# Swapping side chains on a nanobody against a nucleotidyltransferase domain

The target was a polymerase beta nucleotidyltransferase domain-containing protein from Pseudomonadota.

Target sequence: MRALTITNEELAIVKQILQTHIPNLEVWAFGSRVKGNAKPYSDLDLAVITKEPLSLQTHADLVDAFSESDLPWKVDIVDWALLTENFKHVVQSQYMVVQSRK

Starting nanobody, numbered sequentially along the chain: QVQLQESGGGLVQAGGSLRLSCAASGSFDIVYMMGWYRQAPGKLRELVAAIFYSGLKYYADSVKGRFTISRDNAKNTVYLQMNSLKAEDTAVYYCNAVVLYGGDGSEYWGQGTQVTVSS

Predicted starting complex, target first:
């Protein structure tokens, strides 16, 4: 199952950051790295599947953790509770689960 | 409490260009997401492009490569550069935003601006 176009080492970094900061939330990857049209410099797009928006502190901690990591590309984080219905449909059309809800 | 002011619509010949602007004003902490929708007569409103506070951009397949969304966070303004316009791009274009205030997100709409592409 290799639809997500990042290395195993890169995925391990992503999972560790998510587990550290938002261990109980489901997270989906979407966008070019799921669709198979990513370039080497393409961002990794993550949707955090929330019912209520993440606190500003939690969002900032995630952004900082990804920014300080050894990942060679940017990680974009979107908050499901803040997405419009139309954009939720965009994400839902093609995604991969990166972290399951506990 | 939040107002979205659109500008830049008009009449243009096929192959031409237009630039739409949408400025958000009012009471909010940040503009989380801004986007452009369009609706032609007899059609459903469709999402054309969006840009998030993070810089993430989205384009519908029908406009990818021709339209460019950009943002000036200091002015809370989003721009849609529309190049290589076609008759099928004729529609009312609506600015849409999700803003954060006090930890809550709220969705707002502009009044719409007509874009007409003549052959």

All structures and binding effects here were computed rather than measured, and they could be mistaken.

## Trial 1: F52V + G105F

The binder's F52, in CDR2, rested against target V78, L83 and F87, while G105 in CDR3 grazed target L82. The pair was predicted to weaken binding greatly, and the starting design remained the running best. The variant had no reliable placement on the target. Valine may have been too small for that hydrophobic patch, though the added bulk at 105 could also have interfered.

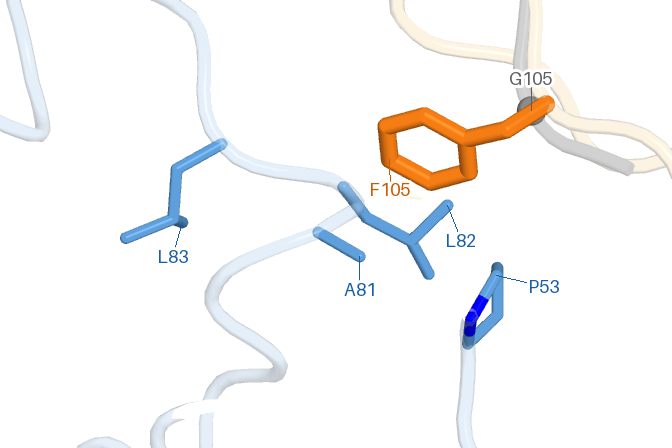
G105F overlaid on the earlier pose near target P53, A81, L82 and L83, with the old side chain gray, the new one orange and target residues blue. In every panel, a dashed line is a polar contact in that particular model; the discussion ignores those that don't recur across predictions.

## Trial 2: F52L + Y58Q

Both swaps replaced CDR2 rings: F52 on its hydrophobic patch and Y58 against target F87 and V90. The variant came out far behind in the prediction. Q58 still reached both partners, but L52 kept only V78. Elsewhere, binder M33 gained target L83, and binder Y37 formed a hydrogen bond to target N86. Those gains apparently could not replace the rings' broad nonpolar surfaces.

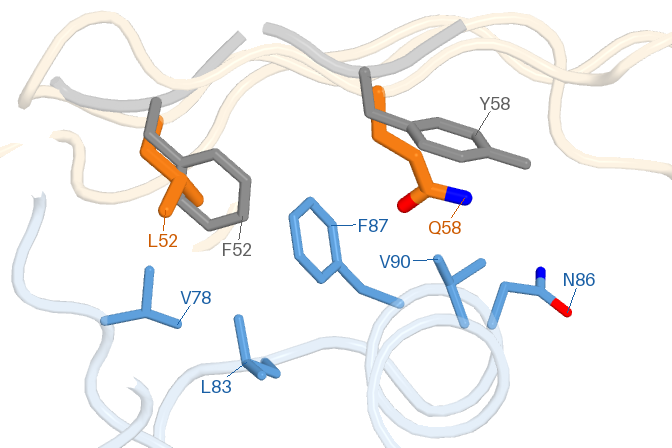
F52L + Y58Q with target V78, L83, N86, F87 and V90.

## Trial 3: F52Y + G105D

Here F52 gained a hydroxyl, and G105, at the edge of target L82, became an acid. This was expected to hurt badly, and the binding arrangement became uncertain. A hydroxyl is costly to bury without a partner, which may have mattered among target V78, L83 and F87, but the aspartate's effect could not be separated.

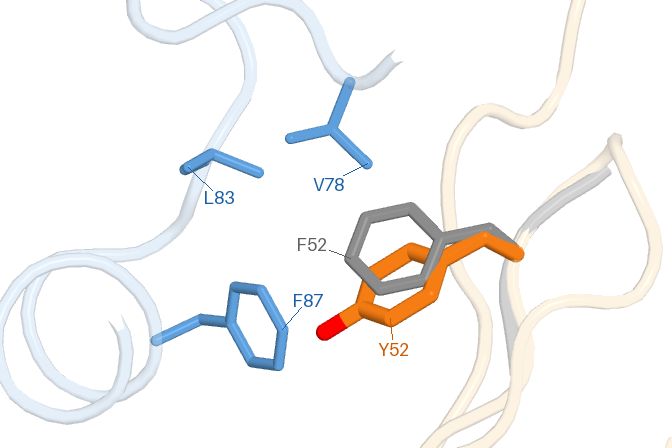
F52Y on the earlier pose, beside target V78, L83 and F87.

## Trial 4: M33S + K57T

M33 in CDR1 lay against target T84 and F87, while K57 in CDR2 had no lasting contact. The swaps were predicted to strengthen binding, and the variant became the running best. Neither S33 nor T57 touched the target consistently, so the contacts did not explain the gain.

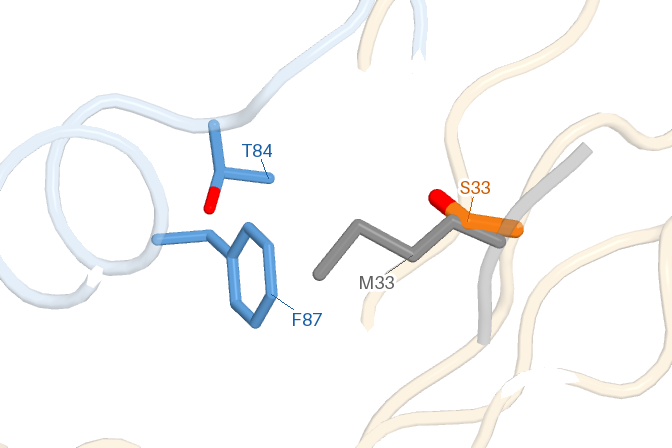
M33S with target T84 and F87.

## Trial 5: Y32L + L56N + Y58V + N96T

Y32 in CDR1 hydrogen-bonded to the backbone of target D79 and leaned on target L82. The binder's L56 met target D76, Y58 covered target F87 and V90, and N96 brushed target T84. The set fell far behind the running best in the prediction, with no dependable pose. Leucine cannot make a side-chain hydrogen bond, one plausible cost among several.

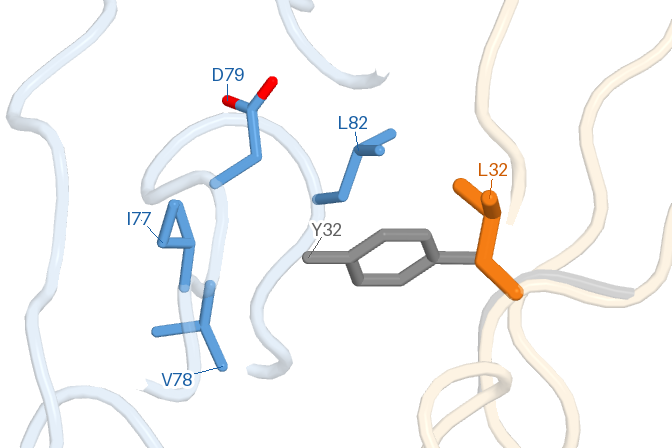
Y32L on the earlier pose, near target I77, V78, D79 and L82.

## Trial 6: I30T + Y58R + G103M + E107L

I30 in CDR1 touched target L56, and Y58 sat on target F87 and V90. In CDR3, G103 and E107 only skimmed target P53 and T84, respectively. A large loss of binding was predicted, and the nanobody could not be placed with confidence. Putting polar or charged groups at two hydrophobic contacts may have contributed.

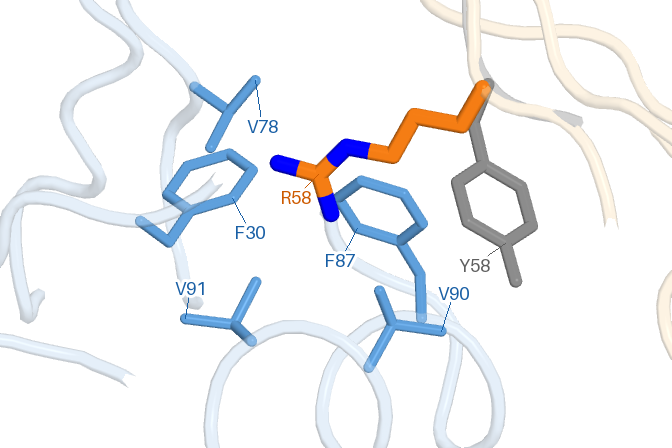
Y58R on the earlier pose, near target F30, V78, F87, V90 and V91.

## Trial 7: F52D + Y58V + V98N + G103I

The rings of F52 and Y58, which shared target F87, were replaced together. So were V98, against target L82, and G103, just within reach of target P53. The combination was expected to hurt severely and yielded no trustworthy complex. Aspartate would bring a charge into a greasy patch, probably a poor trade even without the other swaps.

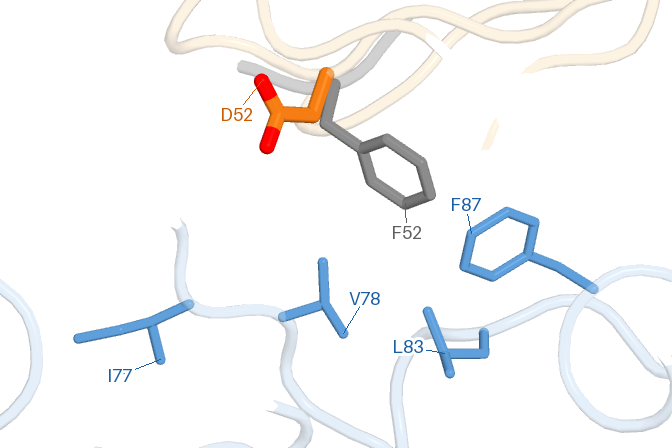
F52D on the earlier pose, with target I77, V78, L83 and F87.

## Trial 8: Y32D + S54L

Y32 bonded to the backbone of target D79, and S54 in CDR2 made a backbone hydrogen bond with target K74. The prediction put this variant far behind, with its position unresolved. A short acid at 32 would lose the ring's contact with target L82 and might be repelled by D79.

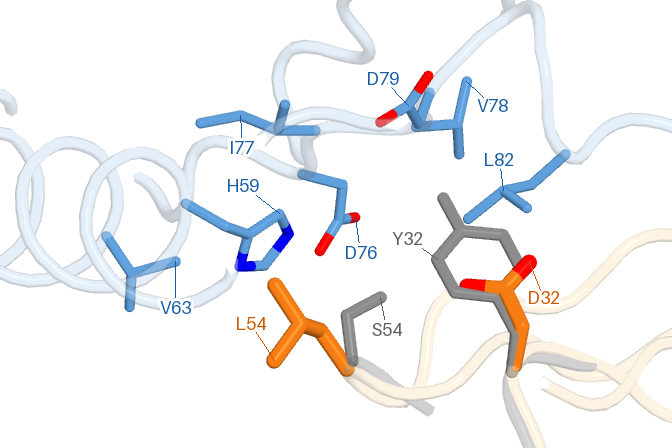
Y32D + S54L on the earlier pose, near target H59, D76, V78, D79 and L82.

## Trial 9: Y32G + S54R

The same positions changed again: Y32, beside target D79 and L82, and S54, beside target K74. Binding was predicted to weaken sharply, and no convincing pose emerged. Glycine left nothing to do the tyrosine's work, and arginine's reach toward nearby target acids, if any, did not compensate.

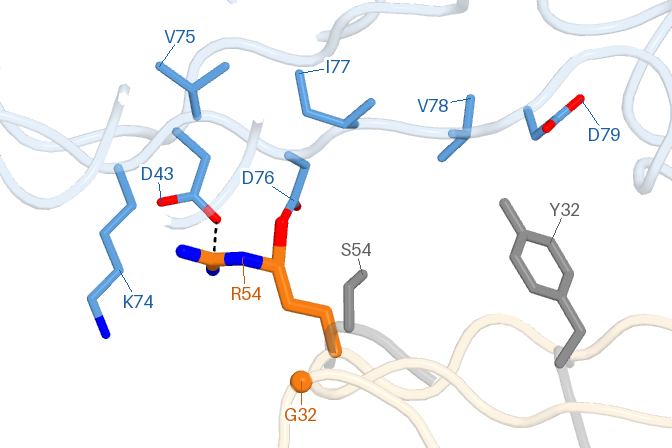
Y32G + S54R with target D43, K74, D76, V78 and D79.

## Trial 10: Y32R + Y58P

This trial exchanged the tyrosine at target D79 and L82 along with the one at target F87 and V90. It was expected to hurt heavily, and the modelled placement was unreliable. Arginine might seem a match for D79, but the original bond went to the backbone, so it probably depended more on geometry than charge. Proline could also have distorted the binder's strand at 58.

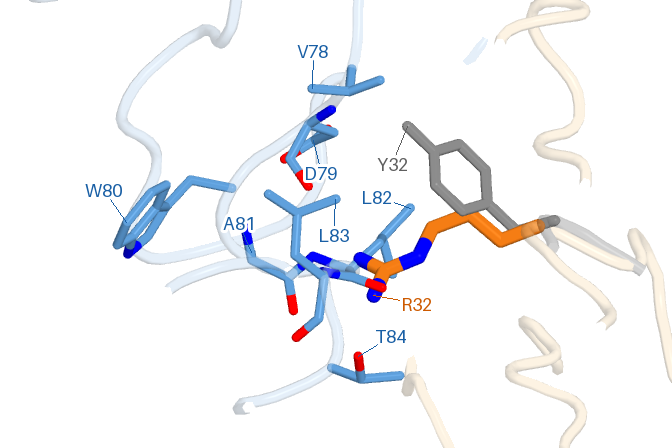
Y32R on the earlier pose, near target D79, W80, A81, L82 and L83.

## Trial 11: I30P + Y32M + G103Y + G105S

In CDR1, I30 touched target L56 and Y32 held target D79 and L82. The two CDR3 glycines lightly met target P53 and L82. The variant came out far behind in the prediction, without a settled pose. Methionine offered nonpolar bulk but no hydroxyl, and changing a proline and two glycines' worth of backbone flexibility may have reshaped both loops.

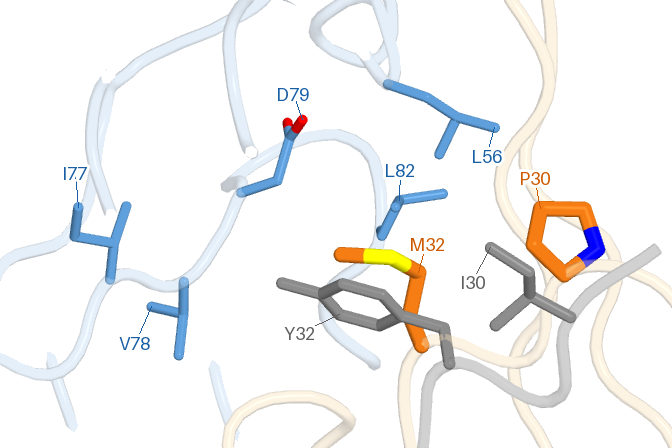
I30P + Y32M on the earlier pose, with target L56, V78, D79 and L82.

## Trial 12: D29S + S33M + L56F + G105R

The binder's D29 and S33 had no persistent contacts, its L56 touched target D76, and G105 grazed target L82. Together the swaps were predicted to strengthen binding, making this the running best, with T57 carried along.

F56 spread across target F30, D45, D76, V78 and F87. R105 lay against target L82 and hydrogen-bonded to the backbones of L82 and L83. The restored M33 met target L83 and T84, while S29 stayed free. Binder S54 lost its bond to target K74, and binder V98 eased away from L82.

The broader ring and the new bonds were plausible sources of the gain, though neither was tested alone. Arginine suits this spot chemically, since backbone carbonyls near a helix end are often free to accept hydrogen bonds.

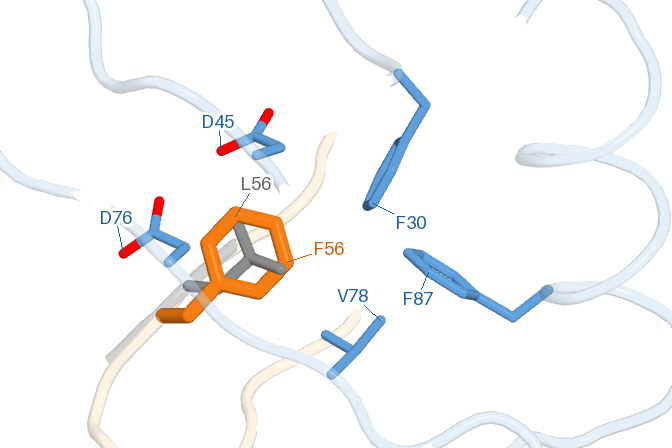
L56F with target F30, D45, D76, V78 and F87.

## Trial 13: Y53S + F56L + R105A + S106G

Y53 and S106 had no regular partners. F56 covered the surface around target F30 and V78, and R105 bonded to the backbone of target L82 and L83. The swaps were expected to hurt greatly, and the pose became doubtful. Removing the ring and the arginine together probably undid the recently gained contacts.

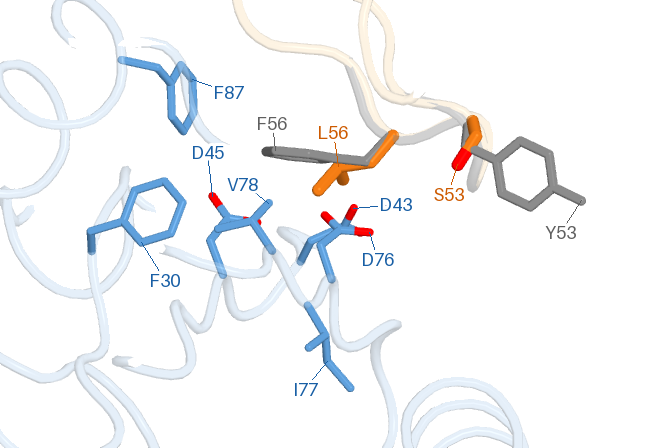
Y53S + F56L on the earlier pose, near target F30, D45, D76, V78 and F87.

## Trial 14: I30F + F52M + V98I + E107R

The binder's I30 met target L56, and F52 sat on target V78, L83 and F87. V98 and E107 both skimmed target T84, with V98 also near L82. Predicted binding dropped steeply, and no credible arrangement was found. Flexible methionine may have been a poor substitute for a flat ring, although the other swaps clouded that reading.

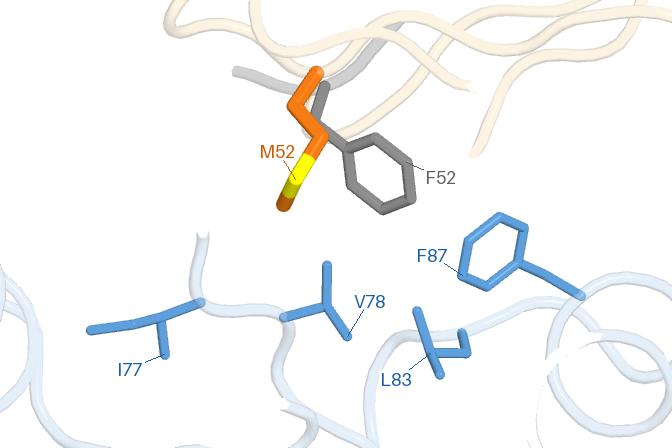
F52M on the earlier pose, beside target I77, V78, L83 and F87.

## Trial 15: F52P + F56M

These CDR2 phenylalanines shared target V78 and F87, with F52 also reaching L83 and F56 reaching F30, D45 and D76. The pair finished far behind in the prediction. P52 retained V78 and F87, while M56 kept only F30 and D45. Binder Y37 lost its hydrogen bond to target T84, binder L47 left F87, and R105 lost its bond to L82. The rings may have helped seat the whole nanobody.

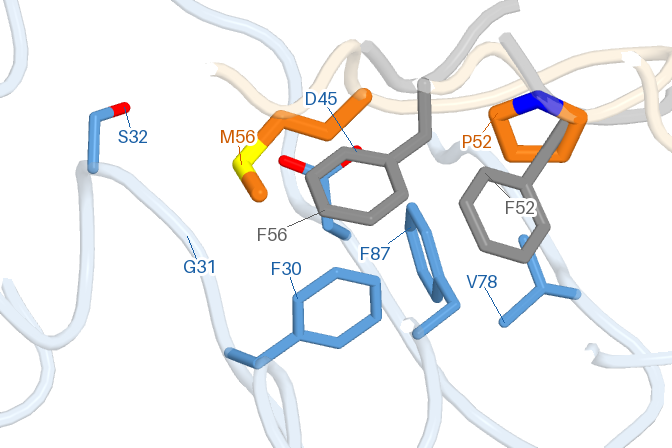
F52P + F56M near target F30, D45, V78 and F87, with the old binder laid onto the new pose.

## Trial 16: M33R + F56Y + Y58F + L100W

M33 touched target L83 and T84, F56 and Y58 flanked target F87, and L100 in CDR3 rested on target L82. The set was predicted to weaken binding greatly and gave no secure pose. The ring swaps were modest, so charge at 33 or bulk at 100 may have been responsible, but none was isolated.

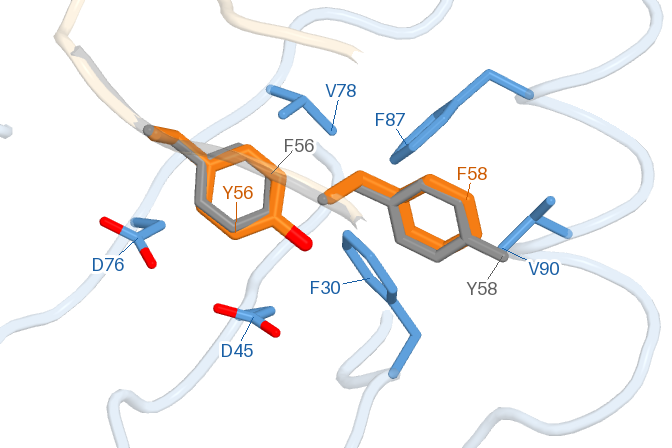
F56Y + Y58F on the earlier pose, with target F30, D45, D76, V78, F87 and V90.

## Trial 17: Y32L + Y58I

Y32, at target D79 and L82, and Y58, at target F87 and V90, both became aliphatic. This was expected to hurt badly, and the placement was again uncertain. Hydrophobicity alone seemed insufficient in at least one position, where a ring's shape or a hydroxyl may have been needed.

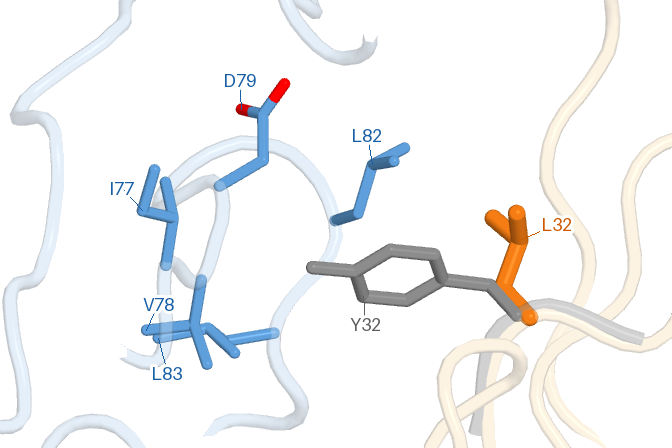
Y32L on the earlier pose, near target V78, D79, L82 and L83.

## Trial 18: M34F + S54T

M34 in CDR1 made no sustained target contact, and S54 now only brushed target K74. The variant came out ahead in the prediction and became the running best. F34 stayed off the target, T54 grazed target H59, and the unchanged Y53 gained a hydrogen bond to H59. Position 34 usually faces a nanobody's core, so either swap could have nudged CDR2 into place.

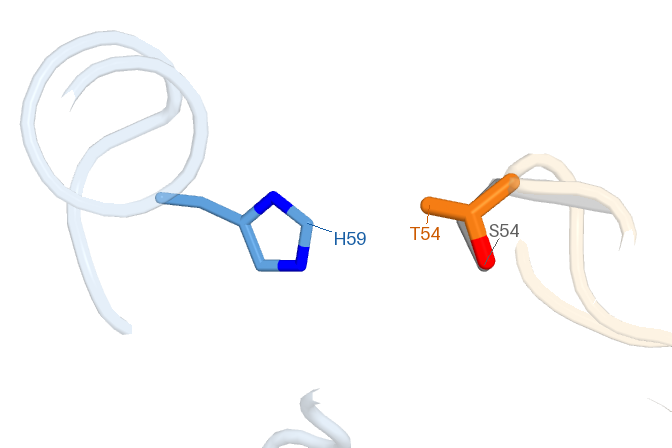
S54T with target H59.

## Trial 19: Y53Q + L100F

Y53 held the hydrogen bond to target H59, and L100 lay on target L82. The swaps were predicted to weaken binding, so the running best stood. Q53 made only glancing contact with H59, while F100 kept L82 and added target P53. The lost bond may have outweighed that extra surface.

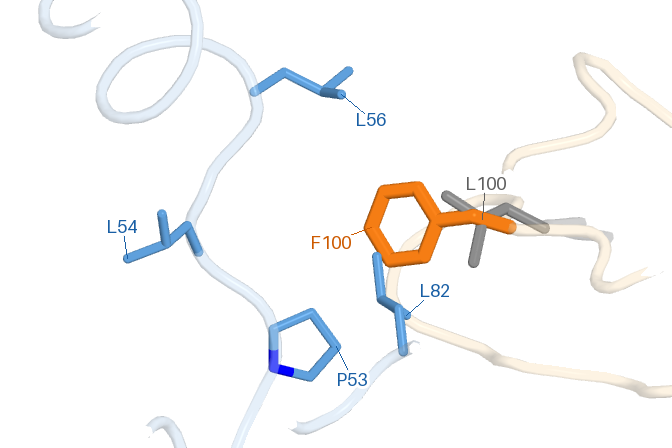
L100F with target P53, L54, L56 and L82.

## What this target wants from a binder

The best design came from trial 18 and carried D29S + M34F + S54T + L56F + K57T + G105R. It came out far ahead of the start in the prediction, with a confidently modelled interface.

Final sequence: QVQLQESGGGLVQAGGSLRLSCAASGSFSIVYMFGWYRQAPGKLRELVAAIFYTGFTYYADSVKGRFTISRDNAKNTVYLQMNSLKAEDTAVYYCNAVVLYGGDRSEYWGQGTQVTVSS

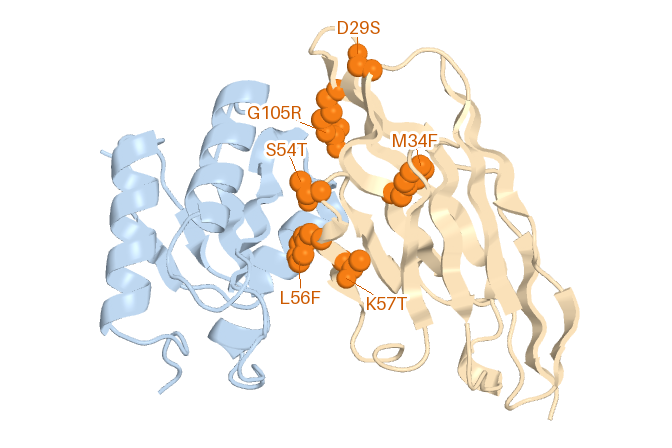
The final complex, with the target pale blue, the binder pale orange and side chains that differ from the start as orange spheres.

The predictions favored an aromatic CDR2 over the target's hydrophobic surface: F52 on V78, L83 and F87, F56 toward F30 and V78, and Y58 on F87 and V90. The binder's M33 and framework L47 also met F87, though a gain with serine at 33 suggested that methionine was dispensable.

Around that core, they favored long side chains able to form hydrogen bonds: Y32 to the backbone of target D79, R105 to the backbone of target L82 and L83, Y53 to target H59, and framework Y37 to target T84. Y32, L100 and R105 also supplied nonpolar surface against L82. Framework D61 formed a salt bridge with target K35, with the like-charged binder K64 close by, but neither was varied.

The predictions argued against replacing Y32, F52 or Y58, or shrinking F56, whether with charged, small or aliphatic residues. Every such variant fell far behind, though always with other swaps present, so these were patterns across trials rather than proven single-residue effects.